Sequence edits to an antibody Fv against a bacterial DUF488 domain-containing protein

The target is a bacterial DUF488 domain-containing protein: MTKPPFPASHLRVKRAYEPAASDDGTRLLVDRLWPRGLSRDKADVSDWLKDIAPSTALRQWFGHDPDRWAEFQHRYEIELQQHPSELERIRALAKKQTVTLVYGAHDELHNNAVALRNFLLRGKAGRSAIQKD

The starting Fv, numbered sequentially along each chain, is: VH: QVQLQQSGPRLVRPSQTLSLTCAISGDSVTSRDRVWSWIRQSPSRGLEWLGRTFYVDTWYDDYAVSVKSRITVNPDTSRNQFTLQLNSVTPEDTALYYCARDGESDSFGGHPFAYWGQGTLVTVSS VL: QSALTQPASVSGSPGQSITISCTGTSSDDWDIDRVSWYQQHPDKAPKVLLYEASFRPSGVSSRFSGSKSGNTASLTISGLQAEDQADYHCSSTGDNGEDVFGGGTKLTVL

All structures and binding effects are computed predictions, not measurements, and may be mistaken.

According to the structural model, the first candidate, heavy Asp102→Glu / light Asp33→Asn / light Asp95→Pro, decreases binding to the target. In the starting design these aspartates form salt bridges with target Arg36, Lys50 and Arg40, respectively. The edited Fv cannot be placed reliably on the target, so its contacts cannot show which edit is responsible. The starting design remains the baseline.

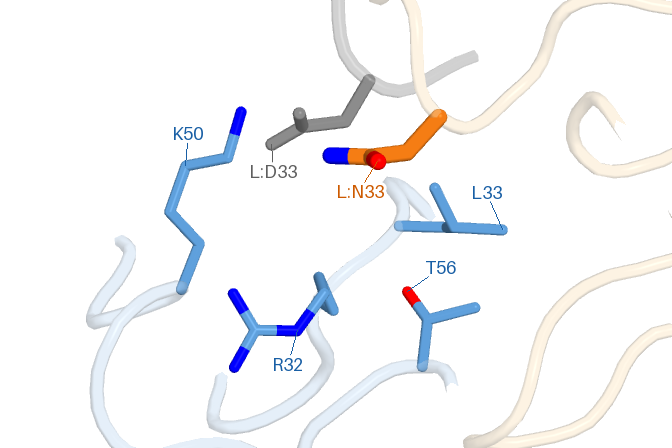
Light Asp33→Asn with target Arg32, Leu33, Lys50 and Thr56, showing the old side chain in gray, the new one in orange and target residues in blue. These views use one predicted model apiece and draw its polar contacts as dashes; the text follows the consensus of the predictions, so the two can differ.

Per the calculation, heavy Val56→Ala / heavy Asp57→Ser / light Trp30→Gly appears to boost binding. Heavy Ala56 still rests against target Tyr17, and heavy Ser57 hydrogen bonds to that residue's backbone, whereas the aspartate only grazed target Arg15. Light position 30 has no persistent contact in either form. Elsewhere, heavy Arg32 and Asp33 gain contacts with target His106, while the salt bridge to target Lys50 is lost. Smaller CDR-H2 side chains may let the heavy chain settle closer, though no edit is tested alone. All three enter the baseline.

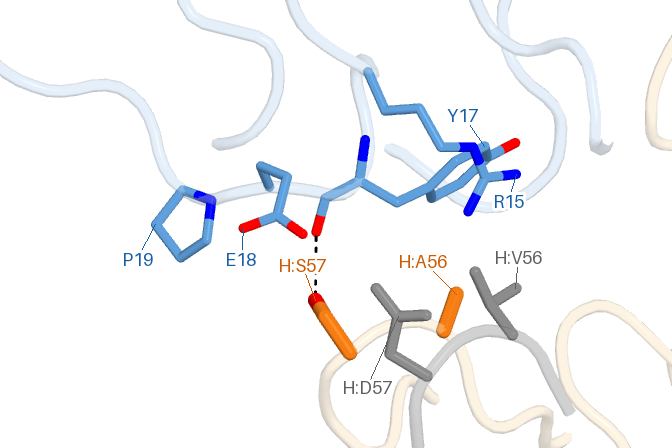
Heavy Val56→Ala / heavy Asp57→Ser with target Arg15, Tyr17, Glu18 and Pro19.

The next candidate carries heavy Glu104→Thr and is predicted to bind more strongly than the baseline. The CDR-H3 glutamate has no stable partner, whereas threonine lies against target Tyr17 and forms a backbone hydrogen bond with it. Nearby, heavy Asp102 gains a salt bridge to target Arg36, and heavy Pro112 meets the same arginine. A short, uncharged side chain probably fits beside the aromatic ring better than a long carboxylate does. The edit is kept.

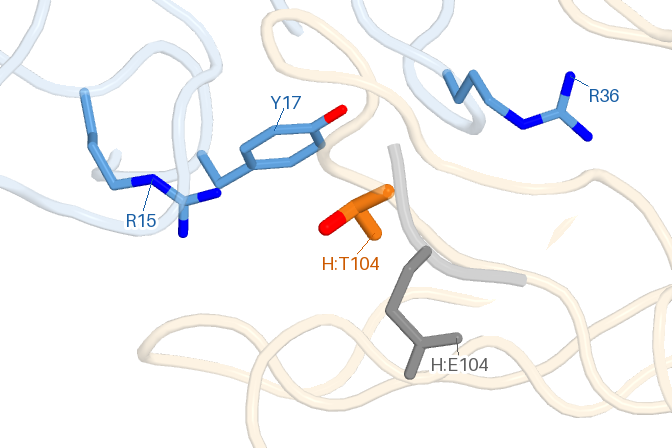
Heavy Glu104→Thr with target Arg15, Tyr17 and Arg36, the previous binder superimposed on the new pose.

The binder with light Arg34→Tyr is a weaker predicted hit than the baseline. Tyrosine preserves the packing against target Leu33 and Arg36 and removes a close approach of two positive charges, but it loses the hydrogen bond to the target Trp34 backbone. Light Glu52 also loses contact with target Leu33. These losses seem to outweigh any relief of repulsion, and the edit is dropped.

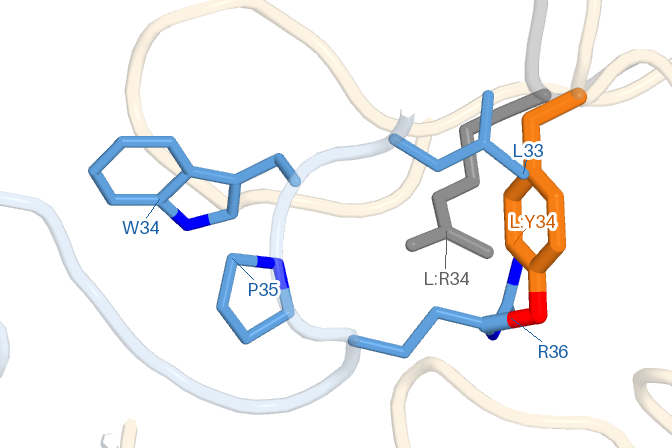
Light Arg34→Tyr with target Leu33, Trp34, Pro35 and Arg36.

In the structural model, heavy Asp106→Asn decreases binding to the target. This CDR-H3 aspartate only brushes target Arg59, and the asparagine only brushes target His64, so direct contacts do not explain the result. A negative charge may be useful at longer range near the target's arginines. The baseline is unchanged.

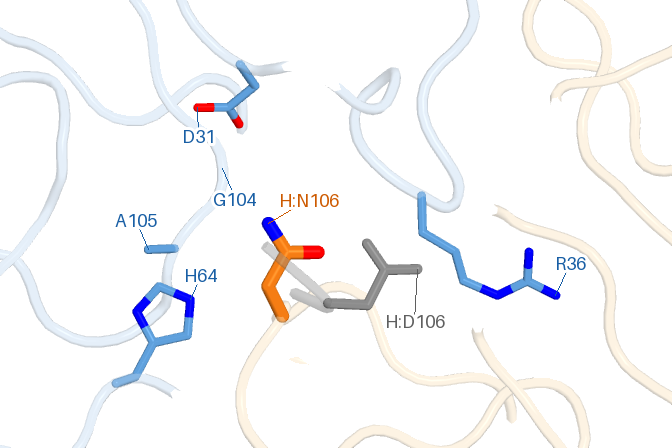
Heavy Asp106→Asn with target Asp31, Arg36, His64, Gly104 and Ala105.

As computed, heavy Arg32→Asp / heavy Thr58→Arg / light Asp95→Ser appears to compromise binding severely. In CDR-H1, heavy Asp32 turns a repulsion with target Arg15 into a salt bridge, but gives up the arginine's salt bridge to target Glu108 and its hydrogen bond to the target His106 backbone. Heavy Arg58 scarcely reaches target Pro19, while light Ser95 contacts target Trp34 and hydrogen bonds to target Arg40. The lost arginine contacts are a plausible cause, although the three edits cannot be separated. None is retained.

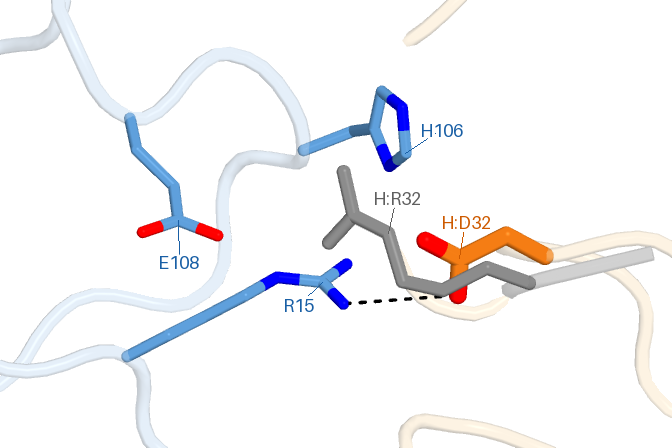
Heavy Arg32→Asp with target Arg15, His106 and Glu108.

Heavy Asp106→Asn / light Arg34→Tyr is evaluated next, and this candidate is predicted to bind far more weakly than the baseline. Heavy Asn106 now hydrogen bonds to target Asp31 and sits against target His64 and Ala105, while light Tyr34 again lacks the bond to the target Trp34 backbone. Each edit is unfavorable alone, and their costs appear to accumulate despite the new contacts. The baseline stands.

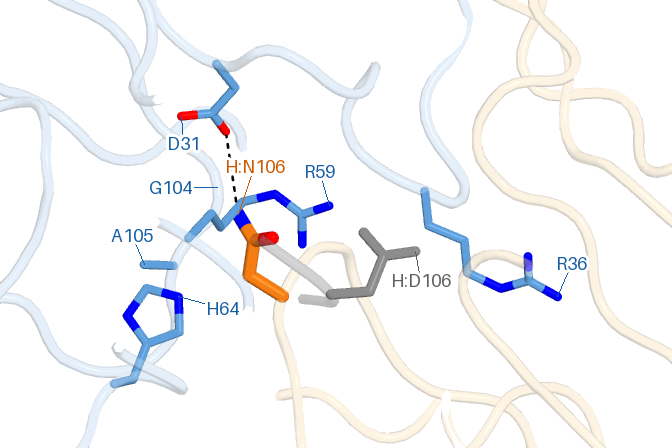
Heavy Asp106→Asn with target Asp31, Arg36, Arg59, His64, Gly104 and Ala105.

The binder with heavy Val35→Ile / light Thr93→Trp is a stronger modelled hit than the baseline. Both new side chains press against target Arg36, which the valine did not steadily reach and the threonine only skimmed. Light Trp93, in CDR-L3, also hydrogen bonds to the target Trp34 backbone as light Arg34 relinquishes that bond. The larger side chains probably fill space around the target arginine, whose aliphatic stem and flat guanidinium suit nonpolar and aromatic neighbors. Both edits are carried forward.

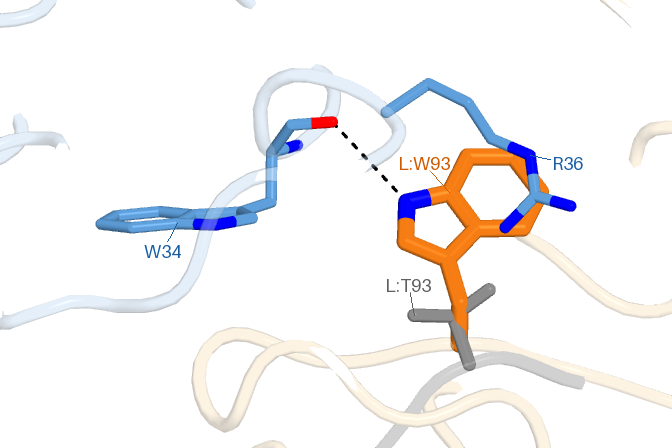
Light Thr93→Trp with target Trp34 and Arg36.

According to the model, heavy Arg32→Glu / heavy Ser57→Asp greatly decreases binding to the target. Heavy Glu32 keeps none of the arginine's contacts with target His106 and Glu108. Heavy Asp57 touches target Pro19 but puts a negative charge beside target Glu18, against which the serine had rested. Both edits may contribute, since each introduces an acid where the previous residue met a target glutamate. They are discarded.

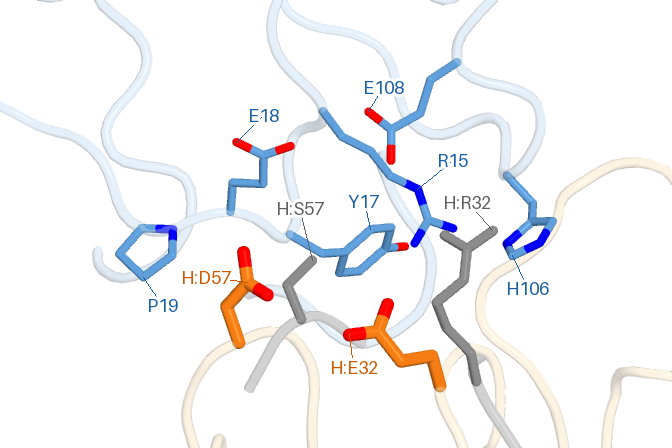
Heavy Arg32→Glu / heavy Ser57→Asp with target Arg15, Tyr17, Glu18, Pro19, His106 and Glu108.

Per the prediction, heavy Gly103→Pro / light Asp95→Tyr appears to be neutral. Heavy position 103 stays at the fringe of target Arg36. Light Tyr95 loses the salt bridge to target Arg40, but keeps the backbone hydrogen bond and existing packing and also reaches target Trp48. The added aromatic contact may offset the lost charge pair. Neither edit is adopted.

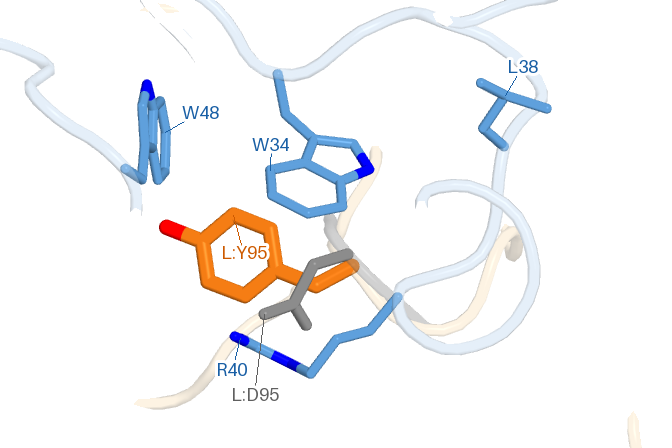
Light Asp95→Tyr with target Trp34, Leu38, Arg40 and Trp48.

The candidate carrying heavy Asp33→Tyr / heavy Tyr60→Asn / heavy Pro112→Glu is expected to bind much more weakly than the baseline. Heavy Tyr33 lies against target His106 but lacks the aspartate's hydrogen bond to it and the salt bridge to target Arg15. Heavy Asn60 loses the tyrosine's packing with target Tyr17 and Leu38 and its bond to the target Tyr17 backbone. Heavy position 112 remains marginal to target Arg36. The pose shifts, and heavy Arg32 releases target His106. Weakening the CDR-H1 and CDR-H2 contacts together probably explains the large effect, and the baseline is retained.

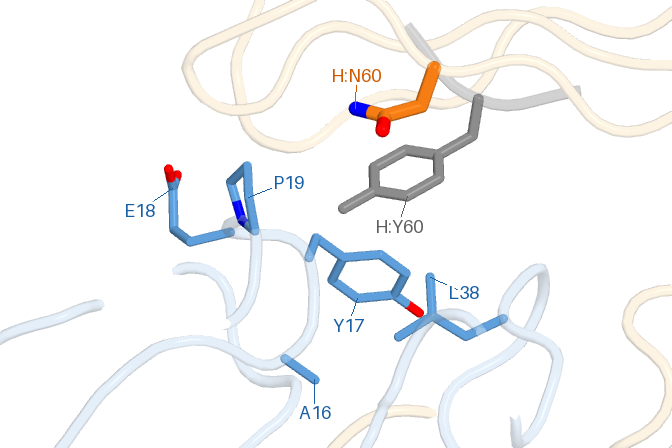
Heavy Tyr60→Asn with target Ala16, Tyr17, Glu18, Pro19 and Leu38.

The binder with heavy Arg52→Met / heavy Phe108→Leu is a predicted hit comparable to the baseline. Methionine removes a positive charge near target Arg36 but loosens the contact with target Gly37, and these effects may cancel. Leucine meets target His106 as phenylalanine did, suggesting that this contact needs no aromatic ring. The edits are not carried forward.

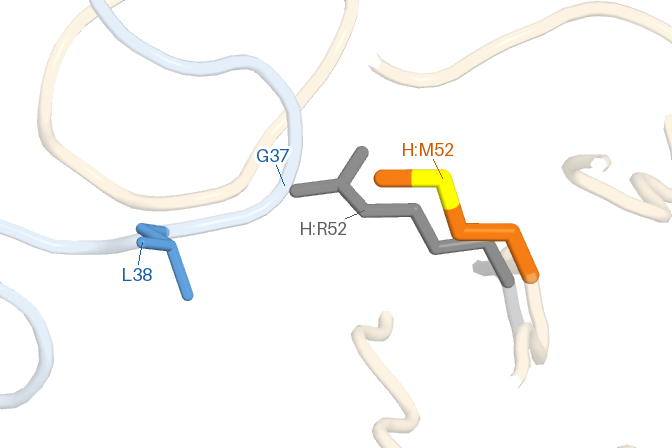
Heavy Arg52→Met with target Gly37 and Leu38.

According to the structural model, light Phe55→Tyr / light Asp95→Ile leaves binding essentially unaffected. Either ring at light position 55, in CDR-L2, lies against the target's helical Thr56 and Gln60. Light Ile95 keeps the packing with target Trp34 and Arg40 and the backbone hydrogen bond to the latter, so the salt bridge again seems dispensable. The baseline stays as it is.

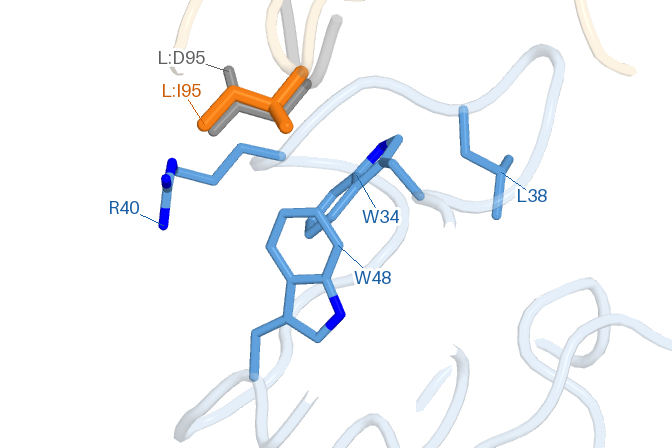
Light Asp95→Ile with target Trp34, Leu38, Arg40 and Trp48.

Per the calculation, light Asp95→Ser / light Gly97→Asn appears to boost binding. Light Ser95 retains only a glancing contact with target Arg40. Light Asn97, replacing a glycine that hardly met the target, hydrogen bonds to the target Gly37 backbone and fits against target Gly37 and Ser39. The pose shifts, extending light Trp93 over target Pro35 and Gly37 and restoring the bond from light Arg34 to target Trp34, while heavy Arg52, Thr104 and Phe108 lose packing contacts. A closer light-chain fit to this target loop probably outweighs the losses. The pair joins the baseline.

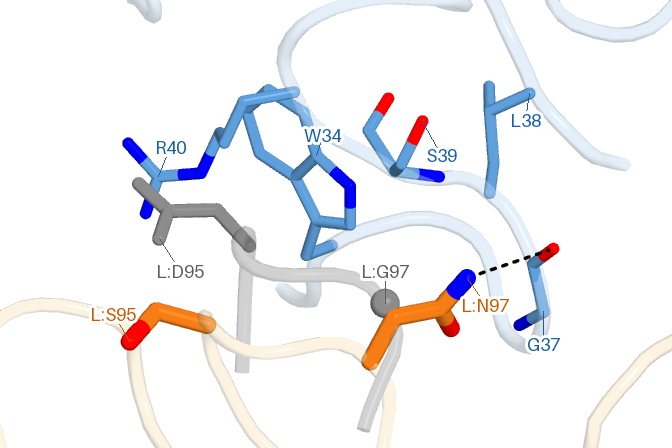
Light Asp95→Ser / light Gly97→Asn with target Trp34, Gly37, Leu38, Ser39 and Arg40.

When heavy Phe108→Gly / light Trp93→Thr is evaluated, the candidate is predicted to bind more weakly than the baseline. Light Thr93 offers a hydrogen bond to target Arg36 in place of the indole's broad contact with target Trp34 through Gly37. Heavy position 108 has no lasting contact either way, so the lost tryptophan is the likelier cause, although glycine could also loosen CDR-H3. Neither edit is kept.

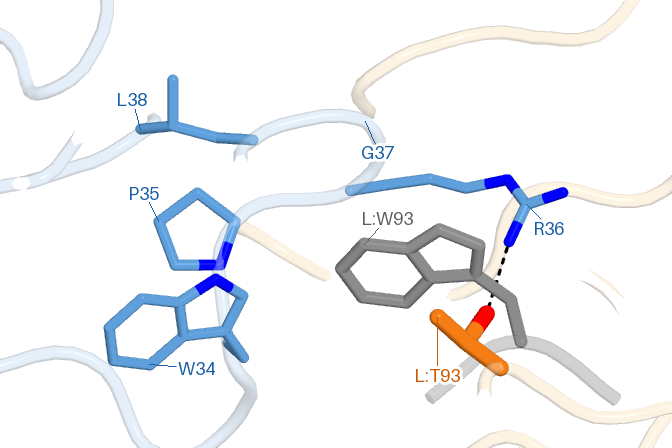
Light Trp93→Thr with target Trp34, Pro35, Arg36, Gly37 and Leu38.

The best design overall carries heavy Val35→Ile / heavy Val56→Ala / heavy Asp57→Ser / heavy Glu104→Thr / light Trp30→Gly / light Thr93→Trp / light Asp95→Ser / light Gly97→Asn. Its interface is modelled with confidence, and it is predicted to bind far more strongly than the starting design.

Its sequence is: VH: QVQLQQSGPRLVRPSQTLSLTCAISGDSVTSRDRIWSWIRQSPSRGLEWLGRTFYASTWYDDYAVSVKSRITVNPDTSRNQFTLQLNSVTPEDTALYYCARDGTSDSFGGHPFAYWGQGTLVTVSS VL: QSALTQPASVSGSPGQSITISCTGTSSDDGDIDRVSWYQQHPDKAPKVLLYEASFRPSGVSSRFSGSKSGNTASLTISGLQAEDQADYHCSSWGSNNEDVFGGGTKLTVL

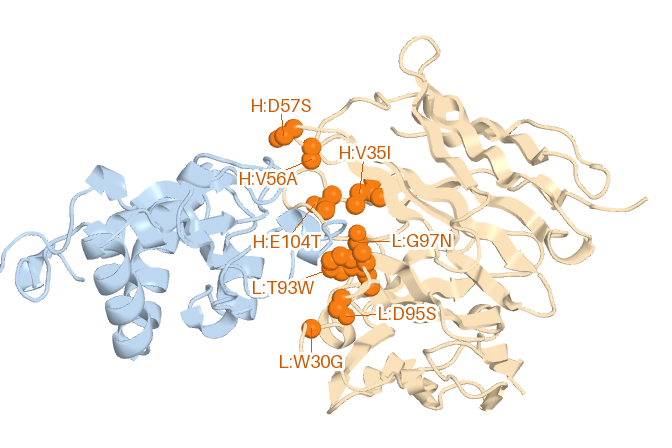
The final complex, with the target in pale blue, the binder in pale orange and side chains that differ from the start as orange spheres.

The predictions favor a binder that encloses the target loop from Leu33 to Ser39. Target Arg36 is best met by acids at heavy 102 and light 99, together with bulky nonpolar or aromatic side chains at heavy 35 and light 93. Light Arg34 and Asn97 supply hydrogen bonds to the loop's backbone. Around target Tyr17 and Glu18, the favored arrangement is aromatic residues at heavy 54 and 60 with small, uncharged ones at heavy 56, 57 and 104. Heavy Arg32 and Asp33 hold target His106 and pair with target Glu108 and Arg15, respectively, while light Glu52 and an aromatic residue at light 55 meet the target helix. Light 95 accepts varied side chains, and heavy 52 and 108 tolerate methionine and leucine. The predictions disfavor tyrosine at light 34 and asparagine in place of heavy Asp106. On the less direct evidence of combined edits, they also disfavor acids at heavy 32 or 57, the loss of heavy Asp33, and small replacements for heavy Tyr60 or light Trp93.